# Fitting a nanobody to a polar, helical site

How does a binder grip a surface with few oily side chains to hold? This site, on a polymerase beta nucleotidyltransferase domain-containing protein from Bacteria division WOR-3, mixes helices and loops rich in polar and charged groups. Covering such groups displaces water, a cost the binder must repay through close packing or hydrogen bonds.

Target sequence: MNLNETKQCLQNYFGTKTEILAAYLFGSACKGRMRKNSDIDIAVLIDADRGKKHLRYRIEISTDLSDLLKRRIDLVILNYSNLLIRAQVFETGLLVYERCSRSRALFQAASMSQYYDYKRYFQFHADILSSKIKEIGLG

Starting nanobody: QVQLVESGGGLVQAGGSLRLSCAASGFTVSTNSIAWYRQAPGKEREWVAAIYATGNYKKYADSVKGRFTISRDNAKNTVYLQMNSLKPEDTAVYYCYVYMGSEYWGQGTQVTVSA

Predicted starting complex, target first:
Amino acid sequence: MNLNETKQCLQNYFGTKTEILAAYLFGSACKGRMRKNSDIDIAVLIDADRGKKHLRYRIEISTDLSDLLKRRIDLVILNYSNLLIRAQVFETGLLVYERCSRSRALFQAASMSQYYDYKRYFQFHADILSSKIKEIGLG
Amino acid sequence: QVQLVESGGGLVQAGGSLRLSCAASGFTVSTNSIAWYRQAPGKEREWVAAIYATGNYKKYADSVKGRFTISRDNAKNTVYLQMNSLKPEDTAVYYCYVYMGSEYWGQGTQVTVSA
Repeated sequence: MNLNETKQCLQNYFGTKTEILAAYLFGSACKGRMRKNSDIDIAVLIDADRGKKHLRYRIEISTDLSDLLKRRIDLVILNYSNLLIRAQVFETGLLVYERCSRSRALFQAASMSQYYDYKRYFQFHADILSSKIKEIGLG
Repeated sequence: QVQLVESGGGLVQAGGSLRLSCAASGFTVSTNSIAWYRQAPGKEREWVAAIYATGNYKKYADSVKGRFTISRDNAKNTVYLQMNSLKPEDTAVYYCYVYMGSEYWGQGTQVTVSA
């Protein structure tokens, strides 16, 4: 199944679920390096009110997609992922499904703003720690 | 023009059966995924079942598994929801739904299950 067929299958699946606001391919699948037996990395943005059962929802969707695509699926729910994963998806992923562009754009802007703020903070403190490790001879 | 028309709803006693139909026009049911949703009074619309474009792949909400069956008839361009062992909790307006760049809903058909 090629990339275009995979995108169509994902669009058809996500289209039946009104709580899915957007979906991305990311990792090796979106860069055209998808091998026959490799996992497919998929990220979804859901309606924020889906609450407490996100683990069960993640497993349900990944199981459905594995059955449809005949491949192992790694599913990430962006609403519950860390900023590093969000940044990876938004910077390098391929948007394959979008129900509500406004909600997606707002979530993406907020996530990337927080990511760049945290990146500056983390880099500043990592540089200080690295300098201290060099001073005391820890490798 | 994409349209969905539901039919087959009605009043039925608990333990009874109904078959809902979703007649589609403006697209083919054989190459598109179609879902059934329902909305009980005072509740949010909830997903019930879907039949996917990849042949016989079908999924059901936990609350209806083993009681409801989704199917399609490509010659009639129609999707069915066979509802068996009906419970009062199944009382709702039932909608069929397709996404084709935009959301398309039918007008709904009322199912009422009396105790």

Every structure and binding effect here is computed rather than measured. Numbering is sequential along each chain. Replacements are always in the nanobody, and the residues they contact are the target's. Each candidate is compared with the template, the best design up to that point.

## Y57→W

Does Y57→W help or harm, given that this CDR2 tyrosine lies against target D67 and L68 and hydrogen-bonds to D67?

It helps predicted binding, and the candidate becomes the template. Tryptophan still covers D67 and L68 and also reaches Y13 and D64, so its broader ring probably buries more helix surface.

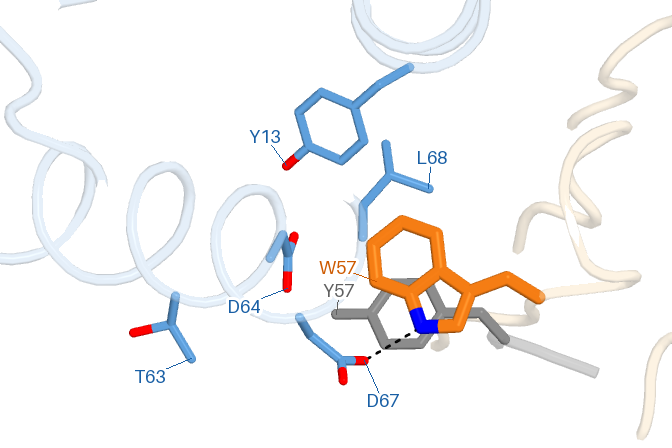
Y57→W beside target Y13, D64, D67 and L68, with the old side chain gray, the new one orange and target residues blue. These views use one predicted model apiece and draw its polar contacts as dashes; the text counts only contacts that most of the models share.

## W57→E

Does W57→E, replacing the ring across target Y13, D64, D67 and L68, make a better or a worse binder?

A far worse one is predicted, with no reliable bound arrangement. Glutamate gives up the ring and brings negative charge toward two aspartates, which probably repel it.

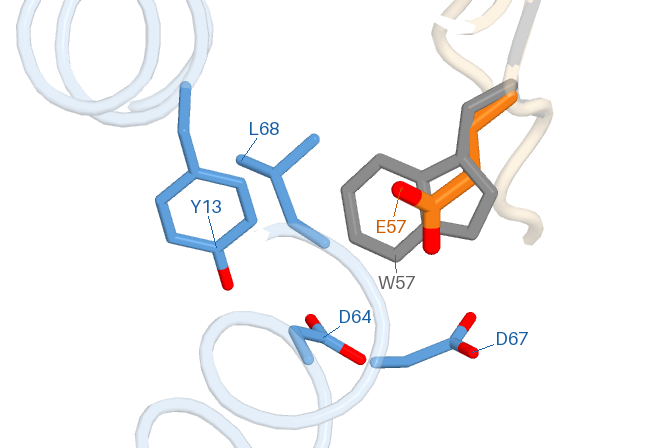
W57→E laid onto the earlier pose, beside target Y13, D64, D67 and L68.

## S33→A + G55→R

In CDR1, S33 hydrogen-bonds to the target's N12 backbone, while G55 in CDR2 has no lasting contact. Where does S33→A + G55→R rank?

Above the template in predicted binding, so both replacements carry forward. Alanine rests against N12. Arginine touches L68 and hydrogen-bonds to the D67 and L68 backbone, despite the positive K70 nearby. It may be capping the helix end, though neither replacement is tested alone.

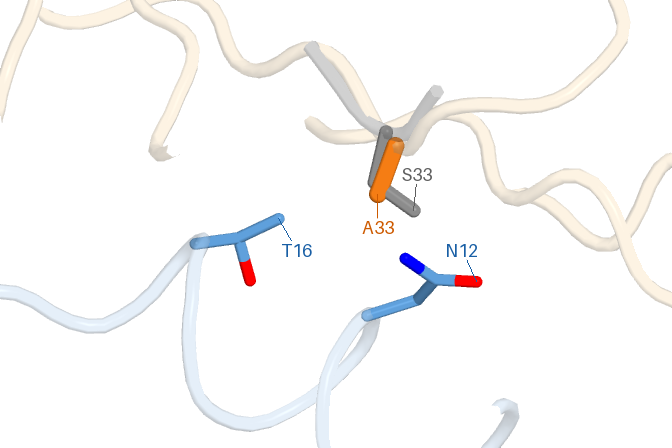
S33→A beside target N12 and T16.

## A35→K + W57→Y

Is A35→K + W57→Y helpful or harmful, with A35 against target T16 and W57 spanning Y13, D64, D67 and L68?

It greatly harms predicted binding, leaving the pose uncertain. The starting design binds in the model with tyrosine at 57, so suspicion falls on lysine, a long, charged side chain in an alanine's space.

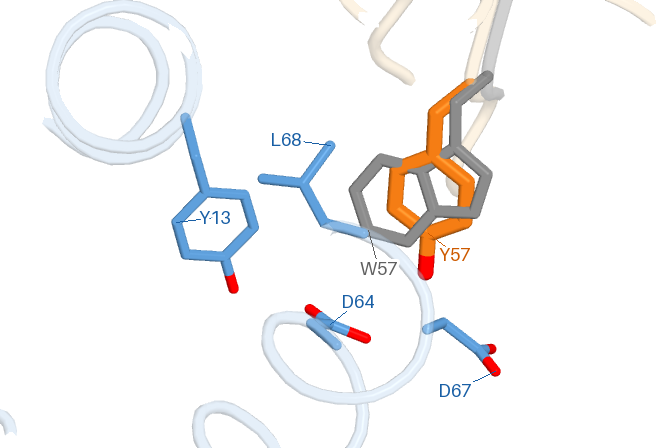
W57→Y laid onto the earlier pose, beside target Y13, D64, D67 and L68.

## A53→P + Y99→F

A53 in CDR2 grazes target N12. The nanobody's Y99, in CDR3, meets target G15, Y97 and R99 and hydrogen-bonds to the E98 backbone. What kind of binder does A53→P + Y99→F make?

A better one, by prediction, and it becomes the template. Proline sits more fully against N12 and may stiffen its loop. Phenylalanine keeps the ring contacts without the hydrogen bond, suggesting that the hydroxyl is dispensable. The credit belongs to the pair.

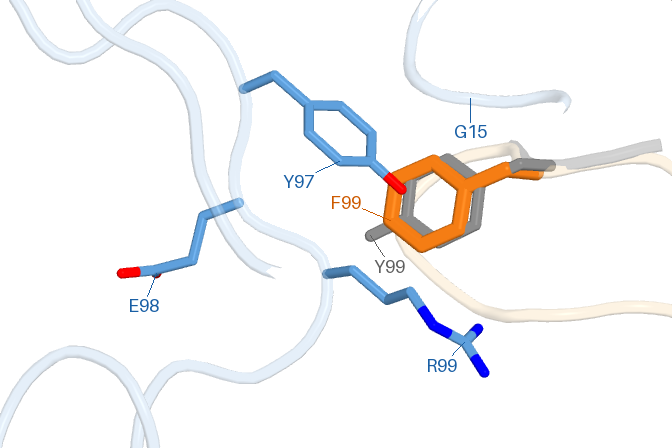
Y99→F beside target G15, Y97, E98 and R99.

## A33→L

How does A33→L rank, replacing the methyl group that rests on target N12?

Far below the template in predicted binding. Leucine reaches G15 and T16 as well, but the nanobody's A35 leaves T16, and its framework Y37 loses hydrogen bonds to the T16 and T18 backbone. The extra bulk seems to pry this region open.

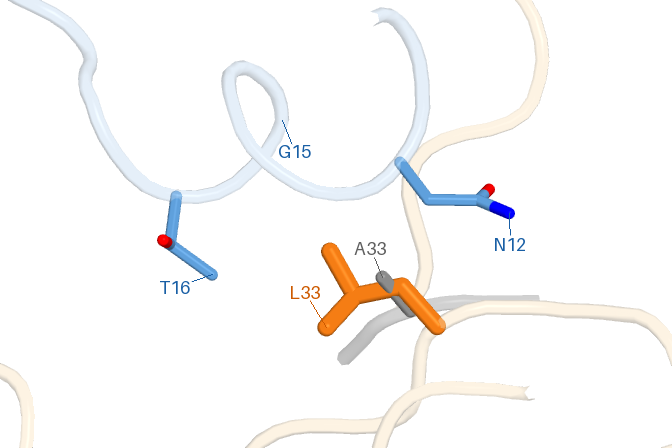
A33→L beside target N12, G15 and T16.

## Y52→W

Y52 in CDR2 covers target N12, Y13 and T16 and hydrogen-bonds to T16. Does Y52→W help or harm?

It harms predicted binding. Tryptophan covers the same residues but hydrogen-bonds to the N12 backbone instead, and framework W47 parts from target K17. Tyrosine's shape and bond to T16 probably suit this spot better.

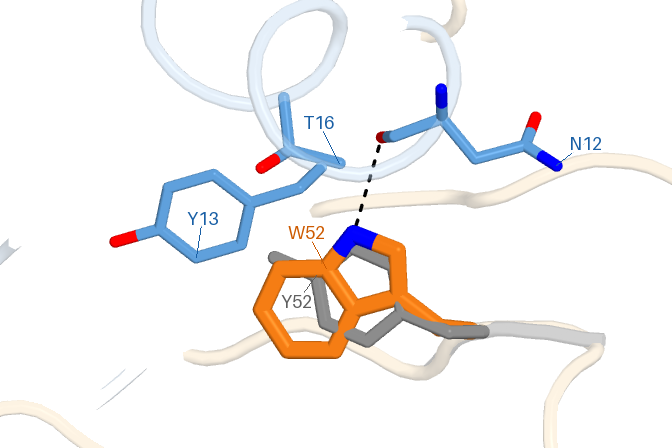
Y52→W beside target N12, Y13 and T16.

## W57→V + Y97→H

W57 spans target Y13, D64, D67 and L68, hydrogen-bonding to D67. The nanobody's Y97, in CDR3, touches T16 and T18 and hydrogen-bonds to R99 and the G15 backbone. Is the binder better or worse with W57→V + Y97→H?

Neither: predicted binding stays comparable, and the template stands. Valine retains only L68 and histidine only T18. The nanobody's Y52 now reaches L68, and its K59 lies against D64 and D67, which may compensate. Neither original ring appears indispensable.

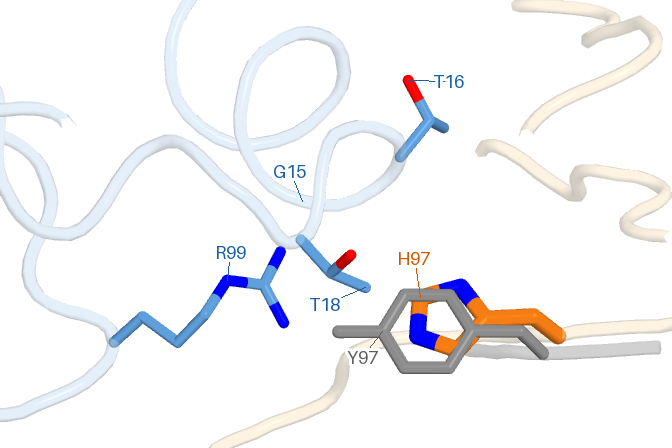
Y97→H beside target G15, T16, T18 and R99.

## Y52→F + F99→Y

Where does Y52→F + F99→Y rank, taking the hydroxyl from the ring bonded to target T16 and adding one to the ring against target G15, Y97 and R99?

Below the template, as modelled. F52 keeps its packing but loses the T16 hydrogen bond. The new Y99 bonds to the target's E98 backbone but leaves R99. Either loss could be responsible.

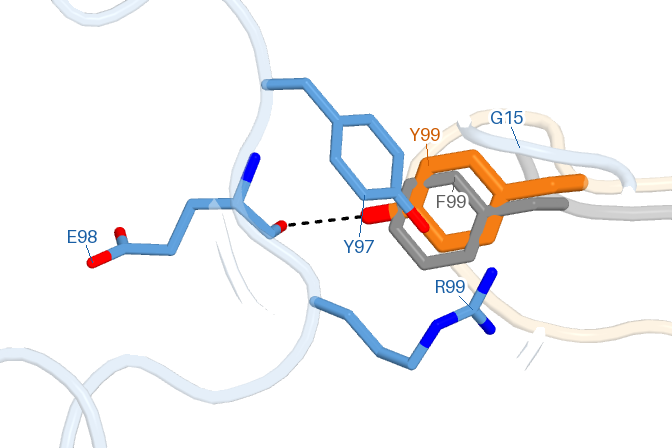
F99→Y beside target G15, Y97, E98 and R99.

## A50→Y + Y97→P

A50 in CDR2 rests on target T16, and the nanobody's Y97 engages G15, T16, T18 and R99. Does A50→Y + Y97→P help or harm?

It does great harm to predicted binding, and the pose shifts. Y50 touches T16 and hydrogen-bonds to its backbone, but proline makes no stable contact and the nanobody's Y37 loses its bonds to T16 and T18. Crowding at 50 and a proline-distorted strand are both plausible causes.

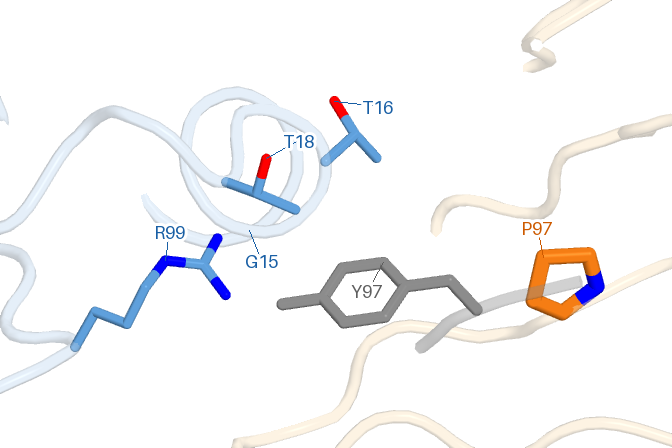
Y97→P beside target G15, T16, T18 and R99.

## P53→Y

Does P53→Y, replacing the proline against target N12, give a better or a worse binder?

A worse one is expected. Tyrosine still meets N12, but the nanobody's T54 leaves C9 and its R55 loses the L68 backbone bond. Proline may hold the loop in a shape that serves these neighbors.

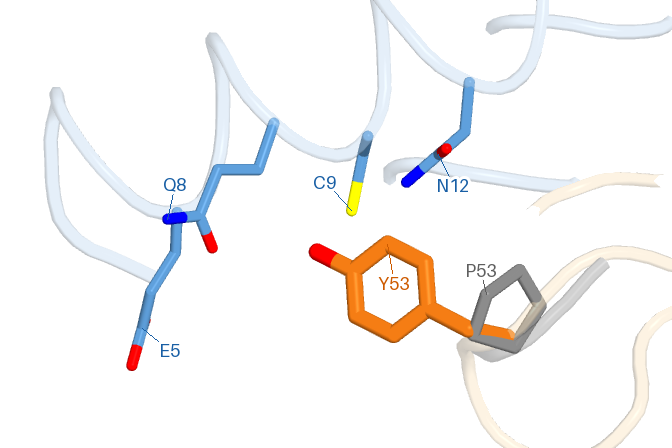
P53→Y beside target E5, Q8, C9 and N12.

## I34→T + F99→I

I34 in CDR1 has no regular target contact, while F99 lies against target G15, Y97 and R99. How does I34→T + F99→I rank?

Its predicted binding falls below the template's. Threonine stays out of the interface, and isoleucine keeps G15 and Y97 but loses R99. A flat ring may suit that arginine better, or the polar threonine may unsettle the nanobody's core.

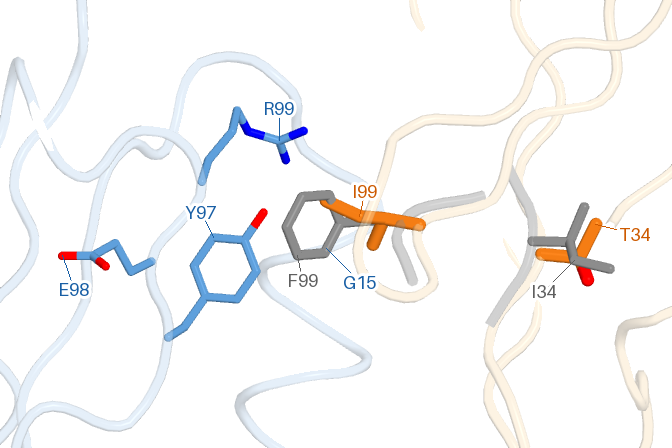
I34→T + F99→I with target G15, Y97, E98 and R99.

## A50→L + E103→A

Is A50→L + E103→A a help or a harm, with A50 against target T16 and E103 in CDR3 forming a salt bridge with target R99?

A large harm, by prediction. Leucine adds contact with Y13, but the nanobody's Y52 moves off T16 toward C9 and L68. Alanine only brushes R99. Both crowding and the lost charge pair could contribute.

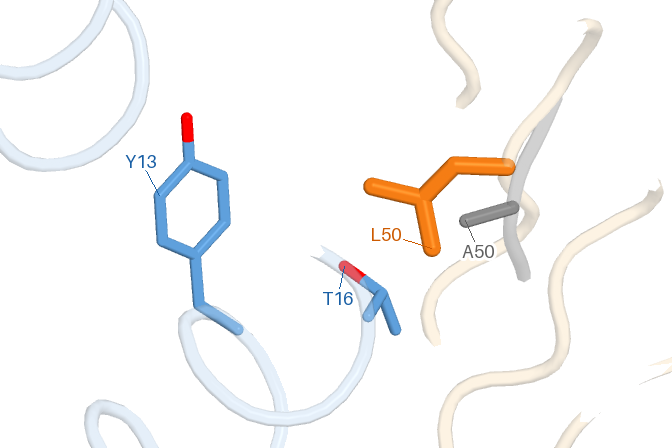
A50→L beside target Y13 and T16.

## A35→K + Y52→D

A35 and Y52 both touch target T16, with Y52 also hydrogen-bonding to it and covering N12 and Y13. Does A35→K + Y52→D improve or weaken the binder?

It is predicted to be much weaker, and no dependable pose emerges. Burying charges around an uncharged threonine is probably costly, as is losing the ring.

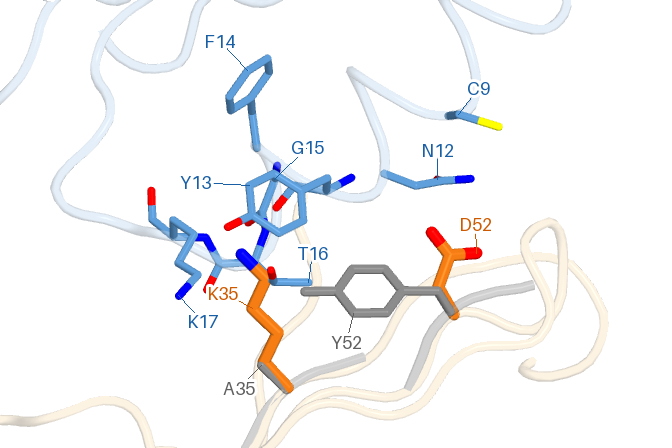
A35→K + Y52→D laid onto the earlier pose, near target N12, Y13, G15 and T16.

## T54→A

Where does T54→A rank, shortening the CDR2 side chain that meets target C9 and L68?

Level with the template in predicted binding, so threonine stays. Alanine scarcely reaches either residue, suggesting that these contacts contribute little.

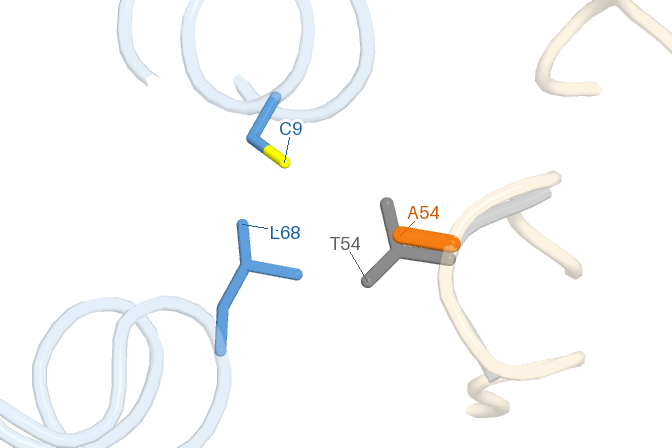
T54→A beside target C9 and L68.

## A50→V + W57→F

Does A50→V + W57→F help or harm, with A50 on target T16 and W57 across Y13, D64, D67 and L68?

It harms predicted binding severely. Phenylalanine keeps only D67 and L68. Valine still touches T16, but the nanobody's Y52 loses its packing there and Y37 its bond to T18. Since a smaller residue at 57 is tolerated in another pairing, bulk at 50 is the likelier cause.

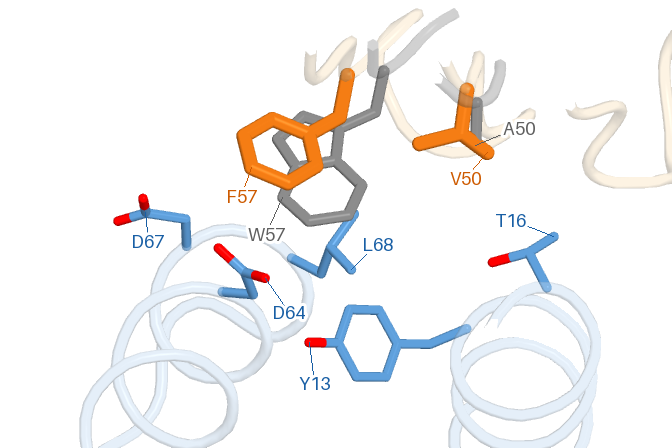
A50→V + W57→F beside target Y13, T16, D64, D67 and L68.

## Y52→K + R55→L

Y52 covers target N12, Y13 and T16, and R55 hydrogen-bonds to the D67 and L68 backbone. Does Y52→K + R55→L yield a better or a worse binder?

A far worse one in the prediction, with no trustworthy pose. Lysine lacks the ring and leucine's side chain cannot donate hydrogen bonds, so CDR2 probably loses its hold on both helices.

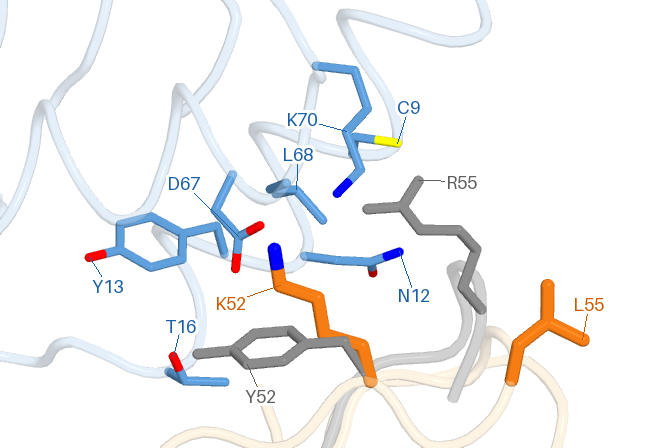
Y52→K + R55→L laid onto the earlier pose, near target N12, Y13, T16, D67, L68 and K70.

## What does this target want from a binder?

The best design carries S33→A + A53→P + G55→R + Y57→W + Y99→F. Its predicted binding is far better than the starting nanobody's, and its interface is modelled with confidence.

Final nanobody: QVQLVESGGGLVQAGGSLRLSCAASGFTVSTNAIAWYRQAPGKEREWVAAIYPTRNWKKYADSVKGRFTISRDNAKNTVYLQMNSLKPEDTAVYYCYVFMGSEYWGQGTQVTVSA

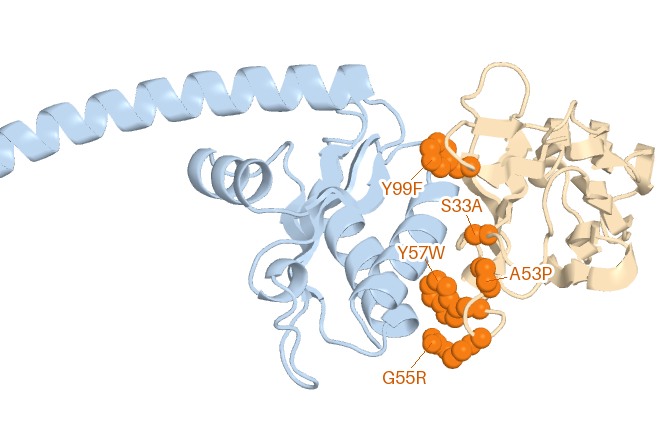
The final complex, with the target pale blue, the nanobody pale orange and side chains that differ from the start as orange spheres.

The predictions favor a close fit around target N12 and T16. That means small side chains at nanobody positions 33, 35 and 50, tyrosine at 52 bonding to T16, and proline at 53. This fit appears to let framework Y37 reach the T16 and T18 backbone.

Along the target's D64 to L68 helix, they favor tryptophan at nanobody position 57 and arginine at 55, with K59 pairing with D64. Around target R99, they favor the nanobody's F99 and E103. Position 54 looks forgiving, and valine at 57 with histidine at 97 is tolerated.

The predictions argue against bulk at 33 or 50, charge at 35 or 52, and an acid at 57, although the evidence at 35 and 50, and for charge at 52, comes only from paired replacements. A larger side chain can gain contacts of its own and still lower predicted binding, apparently by displacing its neighbors.